The surface this binder covers is a patch where several strands, the loops that follow them and one neighbouring helix come together. Its middle is mostly greasy, with isoleucine, valine, leucine, methionine and phenylalanine side chains. Around that lie charged residues of both signs, and some loops offer bare backbone. The protein is the NADP-binding domain of a eukaryotic 6-phosphogluconate dehydrogenase, an enzyme of the pentose phosphate pathway.

The binder is a 91-residue minibinder that meets this patch with three helices and a loop. Structures and outcomes here all come from computation, not from measurement, and real binding may differ.

Target sequence: MAPTRIGLAGLAVMGQNLALNVAEKDFPISVYNWTTSKVDETIERAKLERNLPVYGFHDPASFVNSVQKPRVIIMLVKAGSPVDQTIATLSAYMEKGDCIMDGGNE

Starting binder, the first baseline: DITYKMTREQFIRIMRNFFRIFGADKDIDFEKMIEASKKRGPVTLTKEQFDAIVNLQEEAFETASKYLSEEEKEEIRKERKEVFEEIRKNQ

Computed backbone of the complex, before any changes:
């Protein structure tokens, strides 16, 4: 059984903060970033903050599979080719009814 | 099959409500998010996708509402009802 109801791709400052806020409200969240050190940073912050339920993933398949269907994944990634690349990477493991919500990033 | 079309502004309202449910709206510059989204056209979702978003927000609200004031809960309830009803009317 997948552990989370929501996924977040993109772990710059805004993404990390969102993930921690979601977890602080007792809502488990899965996180993914192209640069895997950002995943490790987010998990470390979650542990320092009372071991918040943040599930970090280094590969896109494990990330997508961790989110319960029908999946909602929030994307906080720079506009342009990073958005297209992220969608392409994640879509390979997603199915009909799953959704990516593009929130952008500064 | 039924699809749901919404303006970019309606989509951003959905995103903002999501952030507000988790108390994340204060950490997010919505003016920049709105500005970044201006070049993006309308959003179209299948019924399954739209329902997934609606159901997820409801679950999130049920879980997180104990951390919200009564005023915050009422504002979120009102805005969720308004934006989803607007989108459903266009079908």
């Amino acid at each position: 059984m997948a552990p989370t109801r929501i996924g977040l791709a993109g772990l710059a400052v805004m993404g990390q903060n969102l993930a921690l806020n979601v977890a602080e409200k007792d809502f488990p969240i899965s996180v993914y970033n192209w640069t895997t050190s950002k995943v490790d940073e987010t998990i470390e912050r979650a542990k320092l903050e009372r071991n918040l339920p943040v599930y970090g993933f280094h590969d896109p398949a494990s990330f997508v599979n961790s989110v319960q269907k029908p999946r909602v994944i929030i994307m906080l990634v720079k506009a342009g080719s990073p958005v297209d690349q992220t969608i392409a990477t994640l879509s390979a493991y997603m199915e009909k009814g799953d959704c990516i919500m593009d929130g952008g990033n500064e | 099959d039924i699809t749901y079309k919404m303006t970019r502004e309606q989509f951003i309202r959905i995103m903002r409500n999501f952030f507000r449910i988790f108390g994340a709206d204060k950490d997010i510059d919505f003016e920049k998010m709105i500005e970044a989204s201006k070049k993006r056209g309308p959003v179209t979702l299948t019924k399954e996708q739209f329902d997934a978003i609606v159901n997820l927000q409801e679950e999130a609200f049920e879980t997180a509402s104990k951390y919200l004031s009564e005023e915050e809960k009422e504002e979120i309830r009102k805005e969720r009802k308004e934006v989803f009803e607007e989108i459903r009317k266009n079908q």

In the starting model, helix 1 of the binder lays a row of large hydrophobic residues over the greasy middle. Helix 3 runs alongside and adds salt bridges at its edges, while helix 2 reaches the loops near target Asp102. Each step below changes one binder residue in the best design so far.

## Lysine at position 52

Can a small residue in helix 3 be traded for a long, charged one? The substitution is p.Ala52Lys. In the baseline, binder Ala52 rests against target Pro70, at the edge of the patch.

The variant is predicted to impair binding, so the baseline stays as it is. Lys52 still touches Pro70, hydrogen-bonds to its backbone and reaches target Val72. It also brings a positive charge close to target Arg5, and nearby contacts from binder Phe18 and Ile53 are lost. A likely reason is that the added bulk and charge cost more than the new hydrogen bond returns.

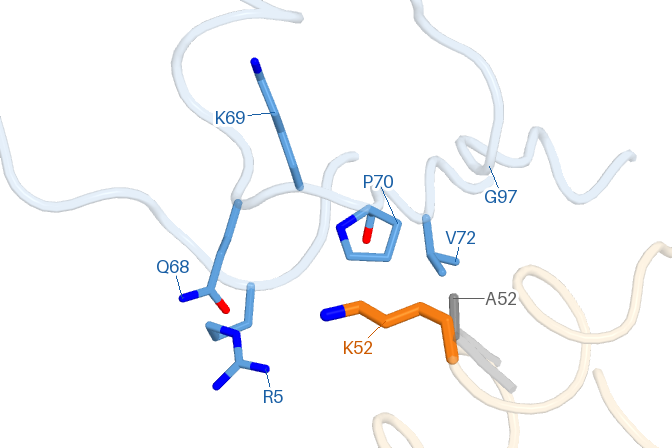
Close-up of p.Ala52Lys beside target Arg5, Pro70 and Val72, with the old side chain in gray, the new one in orange and the target's residues in blue. Only one of the repeated predictions is pictured each time, with dashes for its possible hydrogen bonds; only those that persist from model to model count as bonds in the text.

## Tyrosine at position 22

What does one hydroxyl group do on a large aromatic residue? Binder Phe22, in helix 1, packs against target Val22, Lys25 and Phe27, and its own backbone hydrogen-bonds to Lys25. The substitution p.Phe22Tyr keeps the ring and adds the hydroxyl.

Predicted affinity decreases sharply, and the baseline is kept. Yet Tyr22 holds every direct contact that Phe22 had; the one listed loss is between binder Phe18 and target Ile6. The contacts alone don't account for so large a drop. The hydroxyl may be poorly satisfied in a largely nonpolar setting.

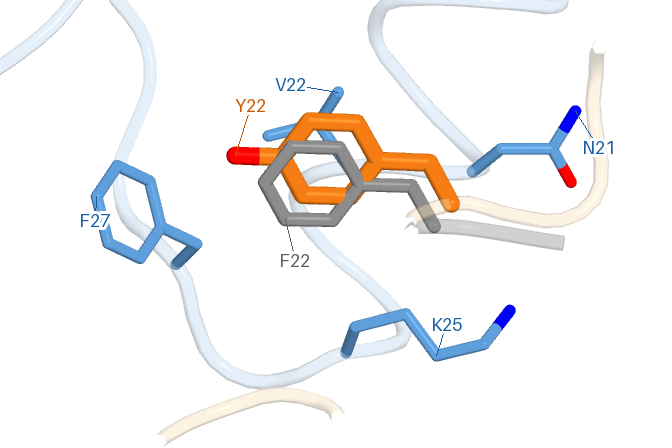
Close-up of p.Phe22Tyr with target Val22, Lys25 and Phe27.

## Leucine at position 53

Does the shape of an aliphatic side chain matter in helix 3? Binder Ile53 packs on target Cys99 and Met101, and p.Ile53Leu moves the branch point without changing the size or the greasy character.

The two designs rank about level, so the substitution isn't carried forward. Leu53 keeps its contact with Met101 but loses the one with Cys99. Similar size and hydrophobicity probably explain why so little changes.

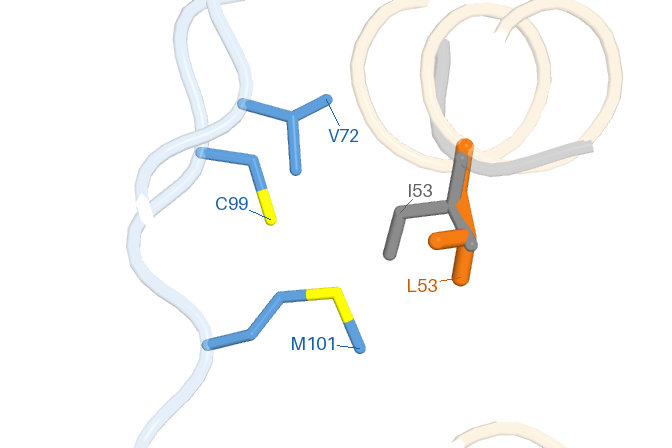
Close-up of p.Ile53Leu with target Val72, Cys99 and Met101.

## Methionine at position 52

Would a long side chain suit position 52 if it had no charge? This step returns to binder Ala52, which sits against target Pro70, and tries p.Ala52Met.

This variant also ranks lower than the baseline, which remains in place. Met52 gains contacts of its own, touching target Arg71 and Val72 as well as Pro70. Meanwhile binder Phe18 loses Ile6, and binder Gln49 and Ile53 both lose Cys99. As with lysine, a larger side chain here comes with looser packing around it, which suggests that size itself is part of the problem.

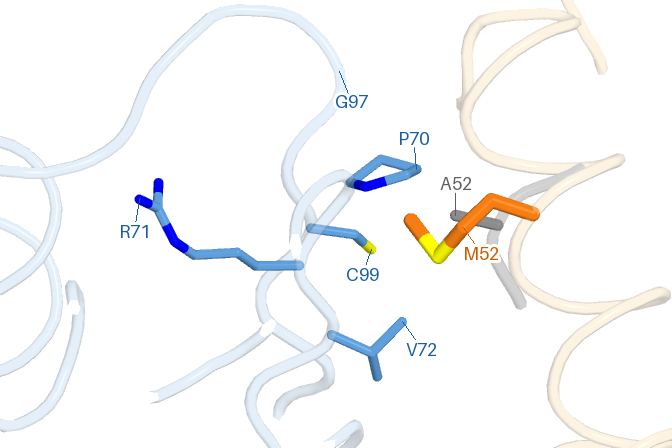
Close-up of p.Ala52Met with target Pro70, Arg71, Val72 and Cys99.

## Aspartate at position 32

Can a residue at the rim of the interface matter when it hardly makes contact? Binder Lys32, in helix 2, comes only marginally within reach of target Glu106. The substitution p.Lys32Asp reverses its charge.

The change is predicted to impair binding, and Lys32 stays in the baseline. Asp32 makes no lasting contact with the target, so the contact picture says little. Charge offers a plausible reason: a positive residue near Glu106 is replaced by a negative one.

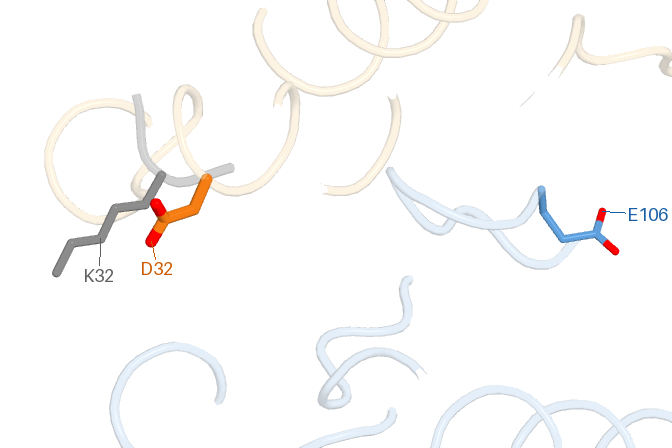
Close-up of p.Lys32Asp near target Glu106.

## Leucine at position 18

Does the greasy middle need an aromatic ring at position 18? Binder Phe18, in helix 1, packs on target Ile6 and Ile74, both in strands. The substitution p.Phe18Leu offers a smaller hydrophobic side chain.

Predicted affinity is essentially unchanged, and the baseline keeps its phenylalanine. Leu18 only grazes Ile6 and Ile74, but contacts appear elsewhere: binder Met15 reaches target Gly103, and binder Glu59 touches target Phe27. Those gains may offset the weaker packing at position 18.

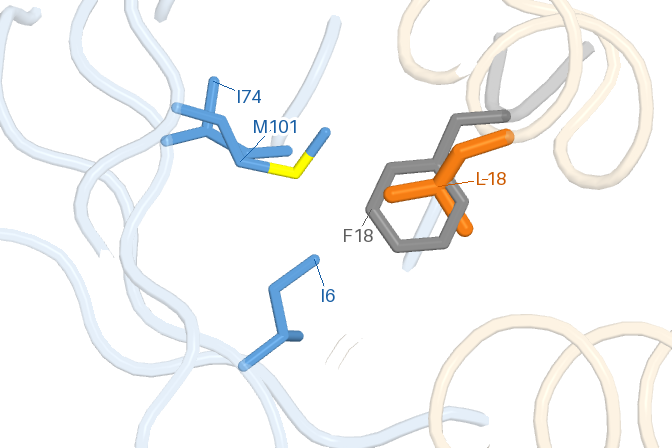
Close-up of p.Phe18Leu with target Ile6, Ile74 and Met101.

## Leucine at position 22

If position 22 is kept fully greasy, does it still need a ring? Binder Phe22 packs on target Val22, Lys25 and Phe27, with a backbone hydrogen bond to Lys25. This step tries p.Phe22Leu.

The leucine version has lower predicted affinity, though the fall is smaller than with tyrosine, and the baseline holds. Leu22 keeps Val22, Phe27 and the backbone hydrogen bond, but no longer packs on Lys25. Binder Ala24 and Ala64 lose contacts too, while binder Phe19 and Asp27 gain some. The smaller side chain probably fills this spot less well. Taken with the tyrosine result, the model appears to favor a ring here, and one without a polar group.

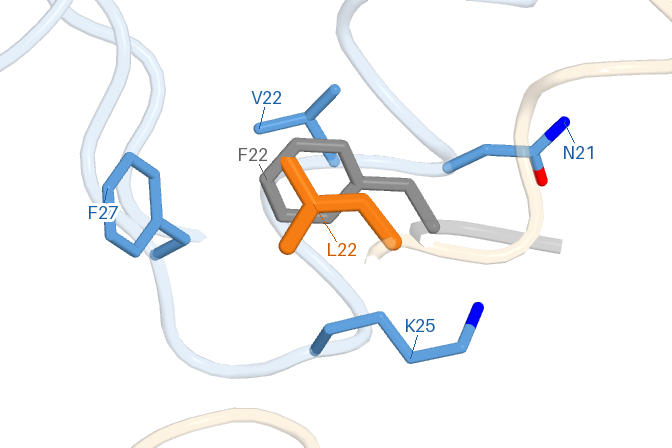
Close-up of p.Phe22Leu with target Asn21, Val22, Lys25 and Phe27.

## Methionine at position 28

Can a loop residue gain from a longer, more flexible side chain? Binder Ile28 packs on target Met14, and p.Ile28Met sets one methionine against another.

There is no real difference in predicted affinity, so Ile28 remains. Met28 makes the same contact with Met14. One hydrophobic side chain seems able to stand in for the other.

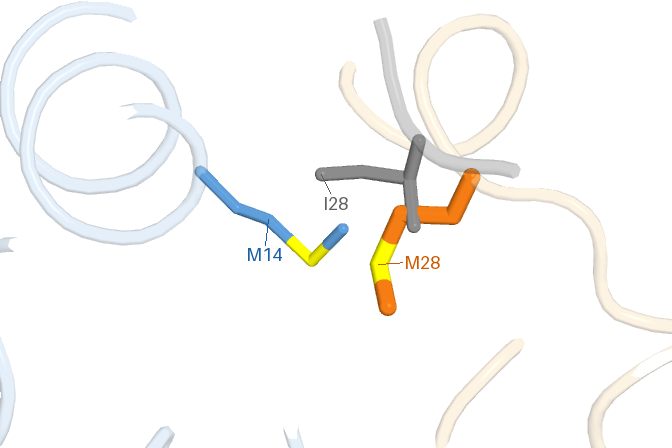
Close-up of p.Ile28Met with target Met14.

## Histidine at position 48

What happens when a charged residue beside a glycine becomes an aromatic one? Binder Glu48, in helix 3, lies at the margin of contact with target Gly97. The substitution is p.Glu48His.

Predicted binding stays about where it was, and the glutamate is kept. His48 does pack against Gly97, so it gains a contact without a visible benefit. A single touch on a residue with no side chain may simply be worth little.

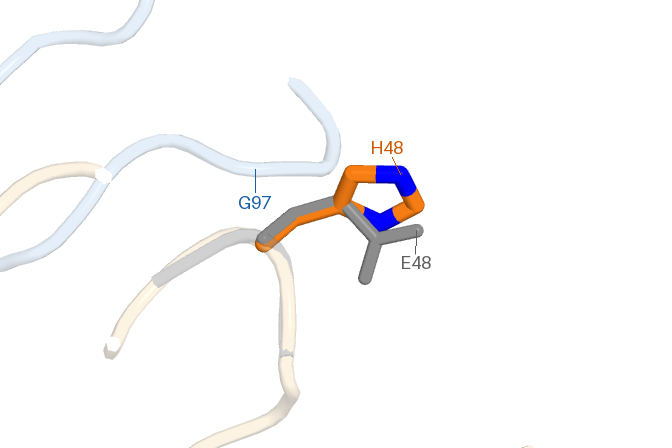
Close-up of p.Glu48His with target Gly97.

## Glutamate at position 56

Could a negative charge in helix 3 make use of target Arg5? Binder Leu56 packs on Arg5, and also on target Ile6, Phe27 and Val72. The substitution p.Leu56Glu places an acid in that setting.

It is predicted to impair binding severely, and the baseline is unchanged. Glu56 still lies against Arg5 and Val72, but its contacts with Ile6 and Phe27 are gone, and no salt bridge to Arg5 appears. The likely cause is the cost of putting a charge among hydrophobic residues.

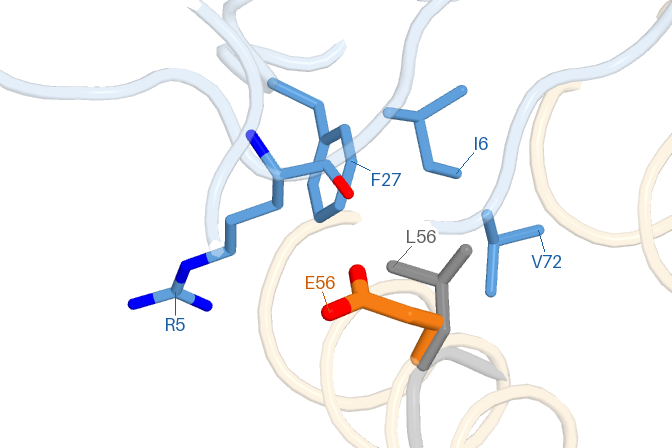
Close-up of p.Leu56Glu with target Arg5, Ile6, Phe27 and Val72.

## Phenylalanine at position 67

How much does one side-chain hydrogen bond contribute near the end of the interface? Binder Tyr67, in helix 3, packs on target Lys25 and Asp26 and hydrogen-bonds to Asp26. The substitution p.Tyr67Phe removes the hydroxyl and keeps the ring.

The variant ranks on a par with the baseline, which keeps its tyrosine. Phe67 still packs on both target residues, and only the hydrogen bond disappears. That suggests the ring does most of the work, at least in this model.

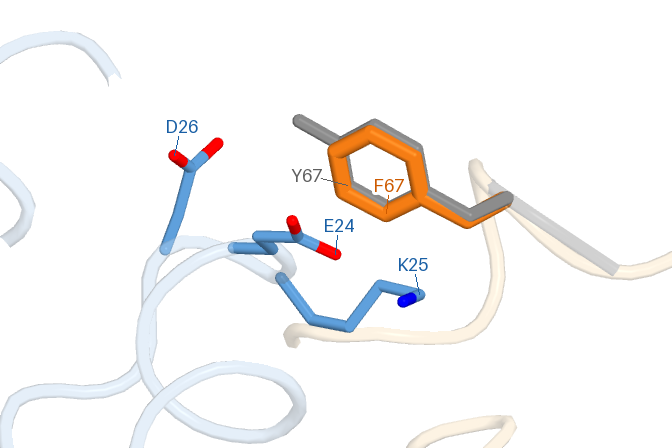
Close-up of p.Tyr67Phe with target Glu24, Lys25 and Asp26.

## Tyrosine at position 32

Would a large aromatic residue find something to hold where Lys32 does not? Binder Lys32 sits close to target Glu106 without firm contact, and this step tries p.Lys32Tyr.

Predicted affinity is lower, so the lysine stays. Tyr32 finds no steady partner on the target. As with aspartate, the positive charge near Glu106 is gone, and that shared loss may be why both substitutions do worse, though the contacts can't confirm it.

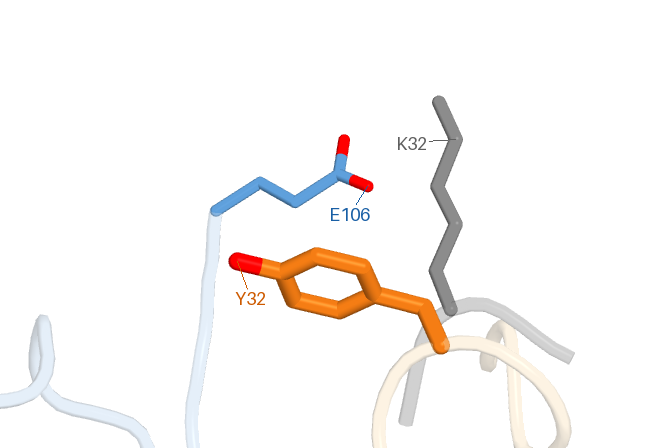
Close-up of p.Lys32Tyr near target Glu106.

## Tyrosine at position 11

Can an added hydroxyl help at the other end of helix 1? Binder Phe11 packs on target Met101, close to the exposed backbone around Asp102. The substitution is p.Phe11Tyr.

This one is predicted to improve binding, and Tyr11 becomes part of the baseline. The ring still packs on Met101, while the side chain now hydrogen-bonds to the backbone of Asp102. Binder Met15 also picks up target Ile74. The probable reason is that the hydroxyl finds a polar partner here without giving up the hydrophobic contact.

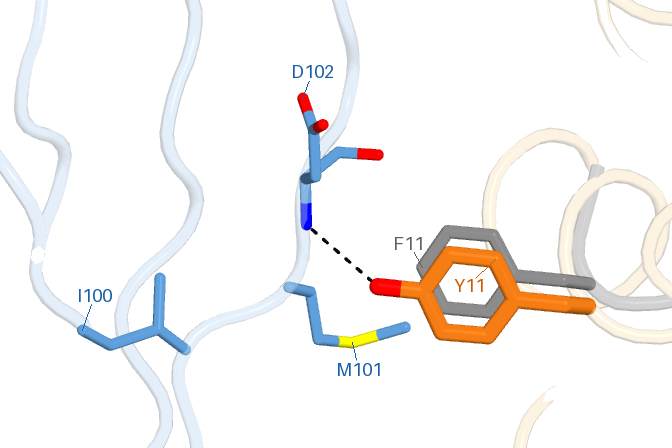
Close-up of p.Phe11Tyr with target Ile100, Met101 and Asp102.

## Asparagine at position 28

Does the loop need a greasy residue at position 28 at all? In the new baseline, binder Ile28 still packs on target Met14. The substitution p.Ile28Asn makes it polar.

The outcome is close to even, and Ile28 is retained. Asn28 has no steady contact with the target, but binder Met33 now packs on Met14 and binder Asp27 hydrogen-bonds to target Asn17. These neighbours may make up for what is lost.

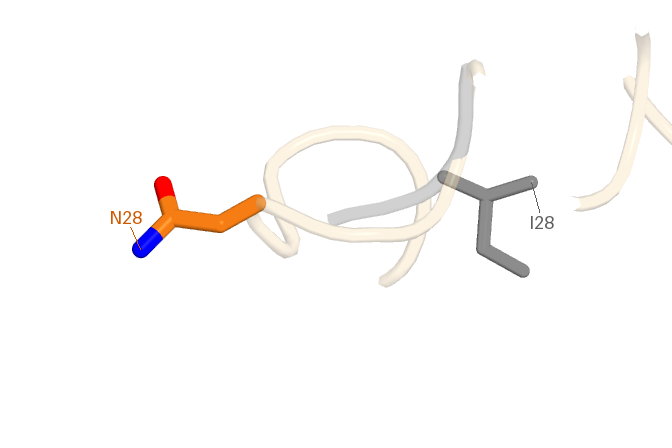
Close-up of p.Ile28Asn, with the old binder laid onto the new pose and no target residue close enough to be drawn.

## Lysine at position 67

With the ring at position 67 removed, can a positive charge take advantage of target Asp26? Binder Tyr67 packs on Lys25 and Asp26 and hydrogen-bonds to Asp26. This step tries p.Tyr67Lys.

The lysine variant ranks lower, leaving the baseline as it was. Lys67 hydrogen-bonds to the backbone of target Glu24 and packs on Lys25, but makes no contact with Asp26. Binder Lys66 loses its salt bridge to Asp26, and binder Thr63 its packing there. Losing the ring and placing a positive charge beside Lys25 are both plausible causes.

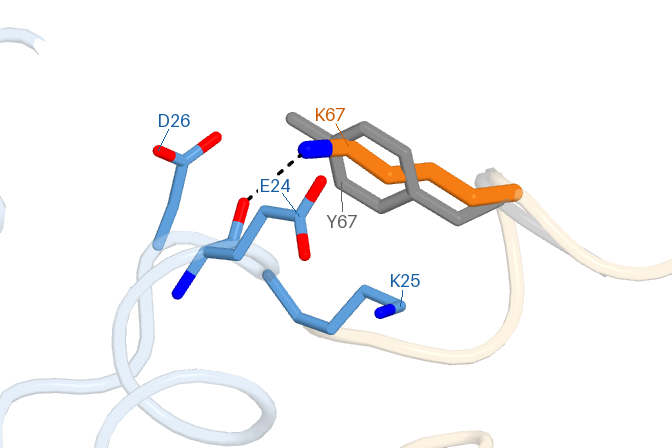
Close-up of p.Tyr67Lys with target Glu24, Lys25 and Asp26.

## Serine at position 33

What does a methionine over a glycine contribute? Binder Met33, in helix 2, packs on target Gly103, and p.Met33Ser replaces it with a small polar residue.

Predicted affinity barely moves, and Met33 stays. Ser33 touches target Met14 instead of Gly103. One modest contact replaces another, which may be why the result is so flat.

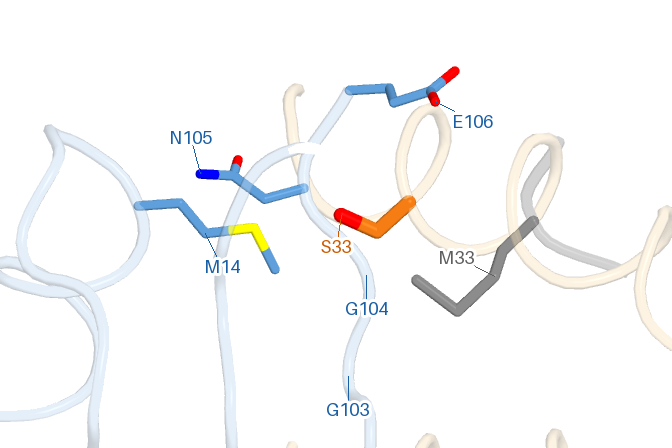
Close-up of p.Met33Ser, with the old binder laid onto the new pose, near target Met14, Gly103 and Asn105.

## Phenylalanine at position 53

Is there room for a ring where the isoleucine sits? Binder Ile53 packs on target Cys99 and Met101, and the substitution is p.Ile53Phe.

The larger residue is predicted to impair binding, and the baseline keeps Ile53. Phe53 still packs on Met101 but not on Cys99, and binder Met15 loses Ile74. Leucine also gave up Cys99 without a clear penalty, so that contact alone is a poor explanation. The extra size of the ring is a likelier one.

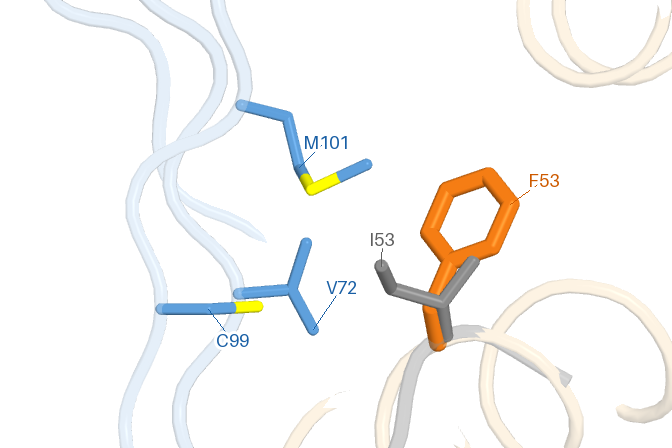
Close-up of p.Ile53Phe with target Val72, Cys99 and Met101.

## Glutamine at position 37

Can a residue with no steady contact be given one? Binder Ser37, in helix 2, faces the loop after target Asp102 without holding on to it. The substitution p.Ser37Gln extends the side chain and ends it in an amide.

Predicted affinity increases, and Gln37 joins Tyr11 in the baseline. Its side chain hydrogen-bonds to the backbone of target Asp102 and Gly104. Binder Met33 and Ala36 also come to pack on target Asn105. The longer polar side chain probably reaches backbone that serine could not.

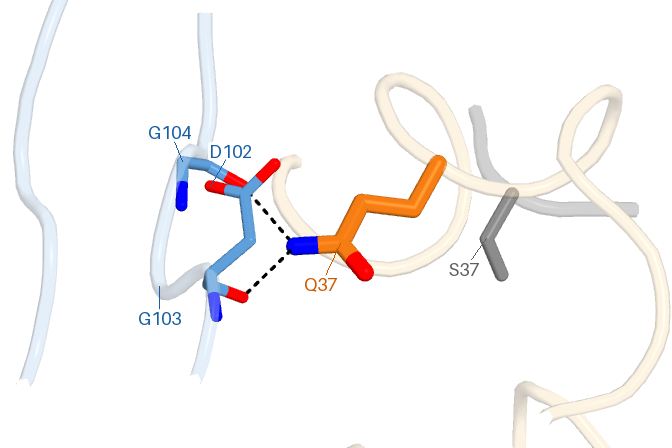
Close-up of p.Ser37Gln with target Asp102, Gly103 and Gly104.

## Tyrosine at position 48

Would a bigger aromatic residue make more of the glycine loop? In the current baseline, binder Glu48 packs on target Gly97. This step tries p.Glu48Tyr.

It ranks about equal to the baseline, so Glu48 is kept. Tyr48 packs on Pro70 as well as Gly97, but binder Gln49 and Ile53 lose their contacts with Cys99. Gains and losses may roughly cancel.

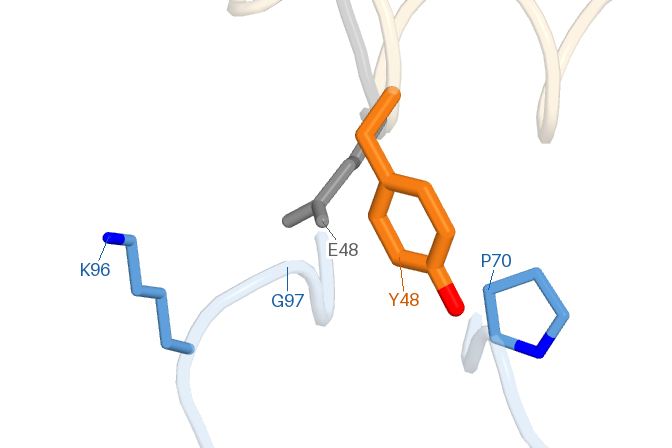
Close-up of p.Glu48Tyr with target Pro70, Lys96 and Gly97.

## What this target wants from a binder

The best design overall is the baseline after p.Ser37Gln. It differs from the start by p.Phe11Tyr and p.Ser37Gln, and is predicted to bind far better than the start.

Final binder: DITYKMTREQYIRIMRNFFRIFGADKDIDFEKMIEAQKKRGPVTLTKEQFDAIVNLQEEAFETASKYLSEEEKEEIRKERKEVFEEIRKNQ

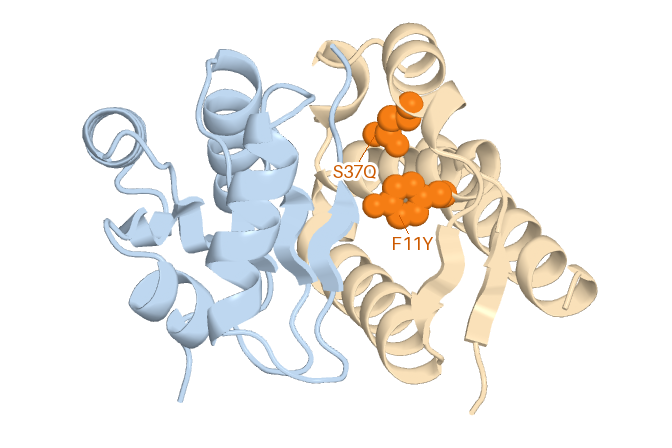
The whole final complex, with the target in pale blue, the binder in pale orange and the side chains that differ from the start shown as orange spheres.

The predictions favor a greasy core with well-placed polar groups at its edge. Positions 22 and 56 of the binder carry much of the interface. Position 22 calls for a phenylalanine: losing the ring is costly, and adding a hydroxyl costs more. Position 56 favors leucine over a charged glutamate, even with target Arg5 nearby. Position 53 accepts isoleucine or leucine but not the larger phenylalanine, and position 52 is best left as a small alanine. At position 67 an aromatic ring appears to matter more than its hydroxyl.

The gains come where polar side chains meet the backbone around target Asp102 to Gly104. Tyrosine at position 11 and glutamine at position 37 both hydrogen-bond there, and each is predicted to help on its own step. A hydroxyl is therefore neither good nor bad in itself: the same change from phenylalanine to tyrosine helps at position 11 and hurts at position 22.

Lysine at position 32 is worth keeping, perhaps for its charge near target Glu106, though that reason is uncertain. Positions 18, 28, 33 and 48 tolerate the changes tried, so they offer freedom more than affinity. What to avoid is charge in the greasy core, bulk at positions 52 and 53, and the assumption that a new contact must help, since several variants gained contacts and still did no better.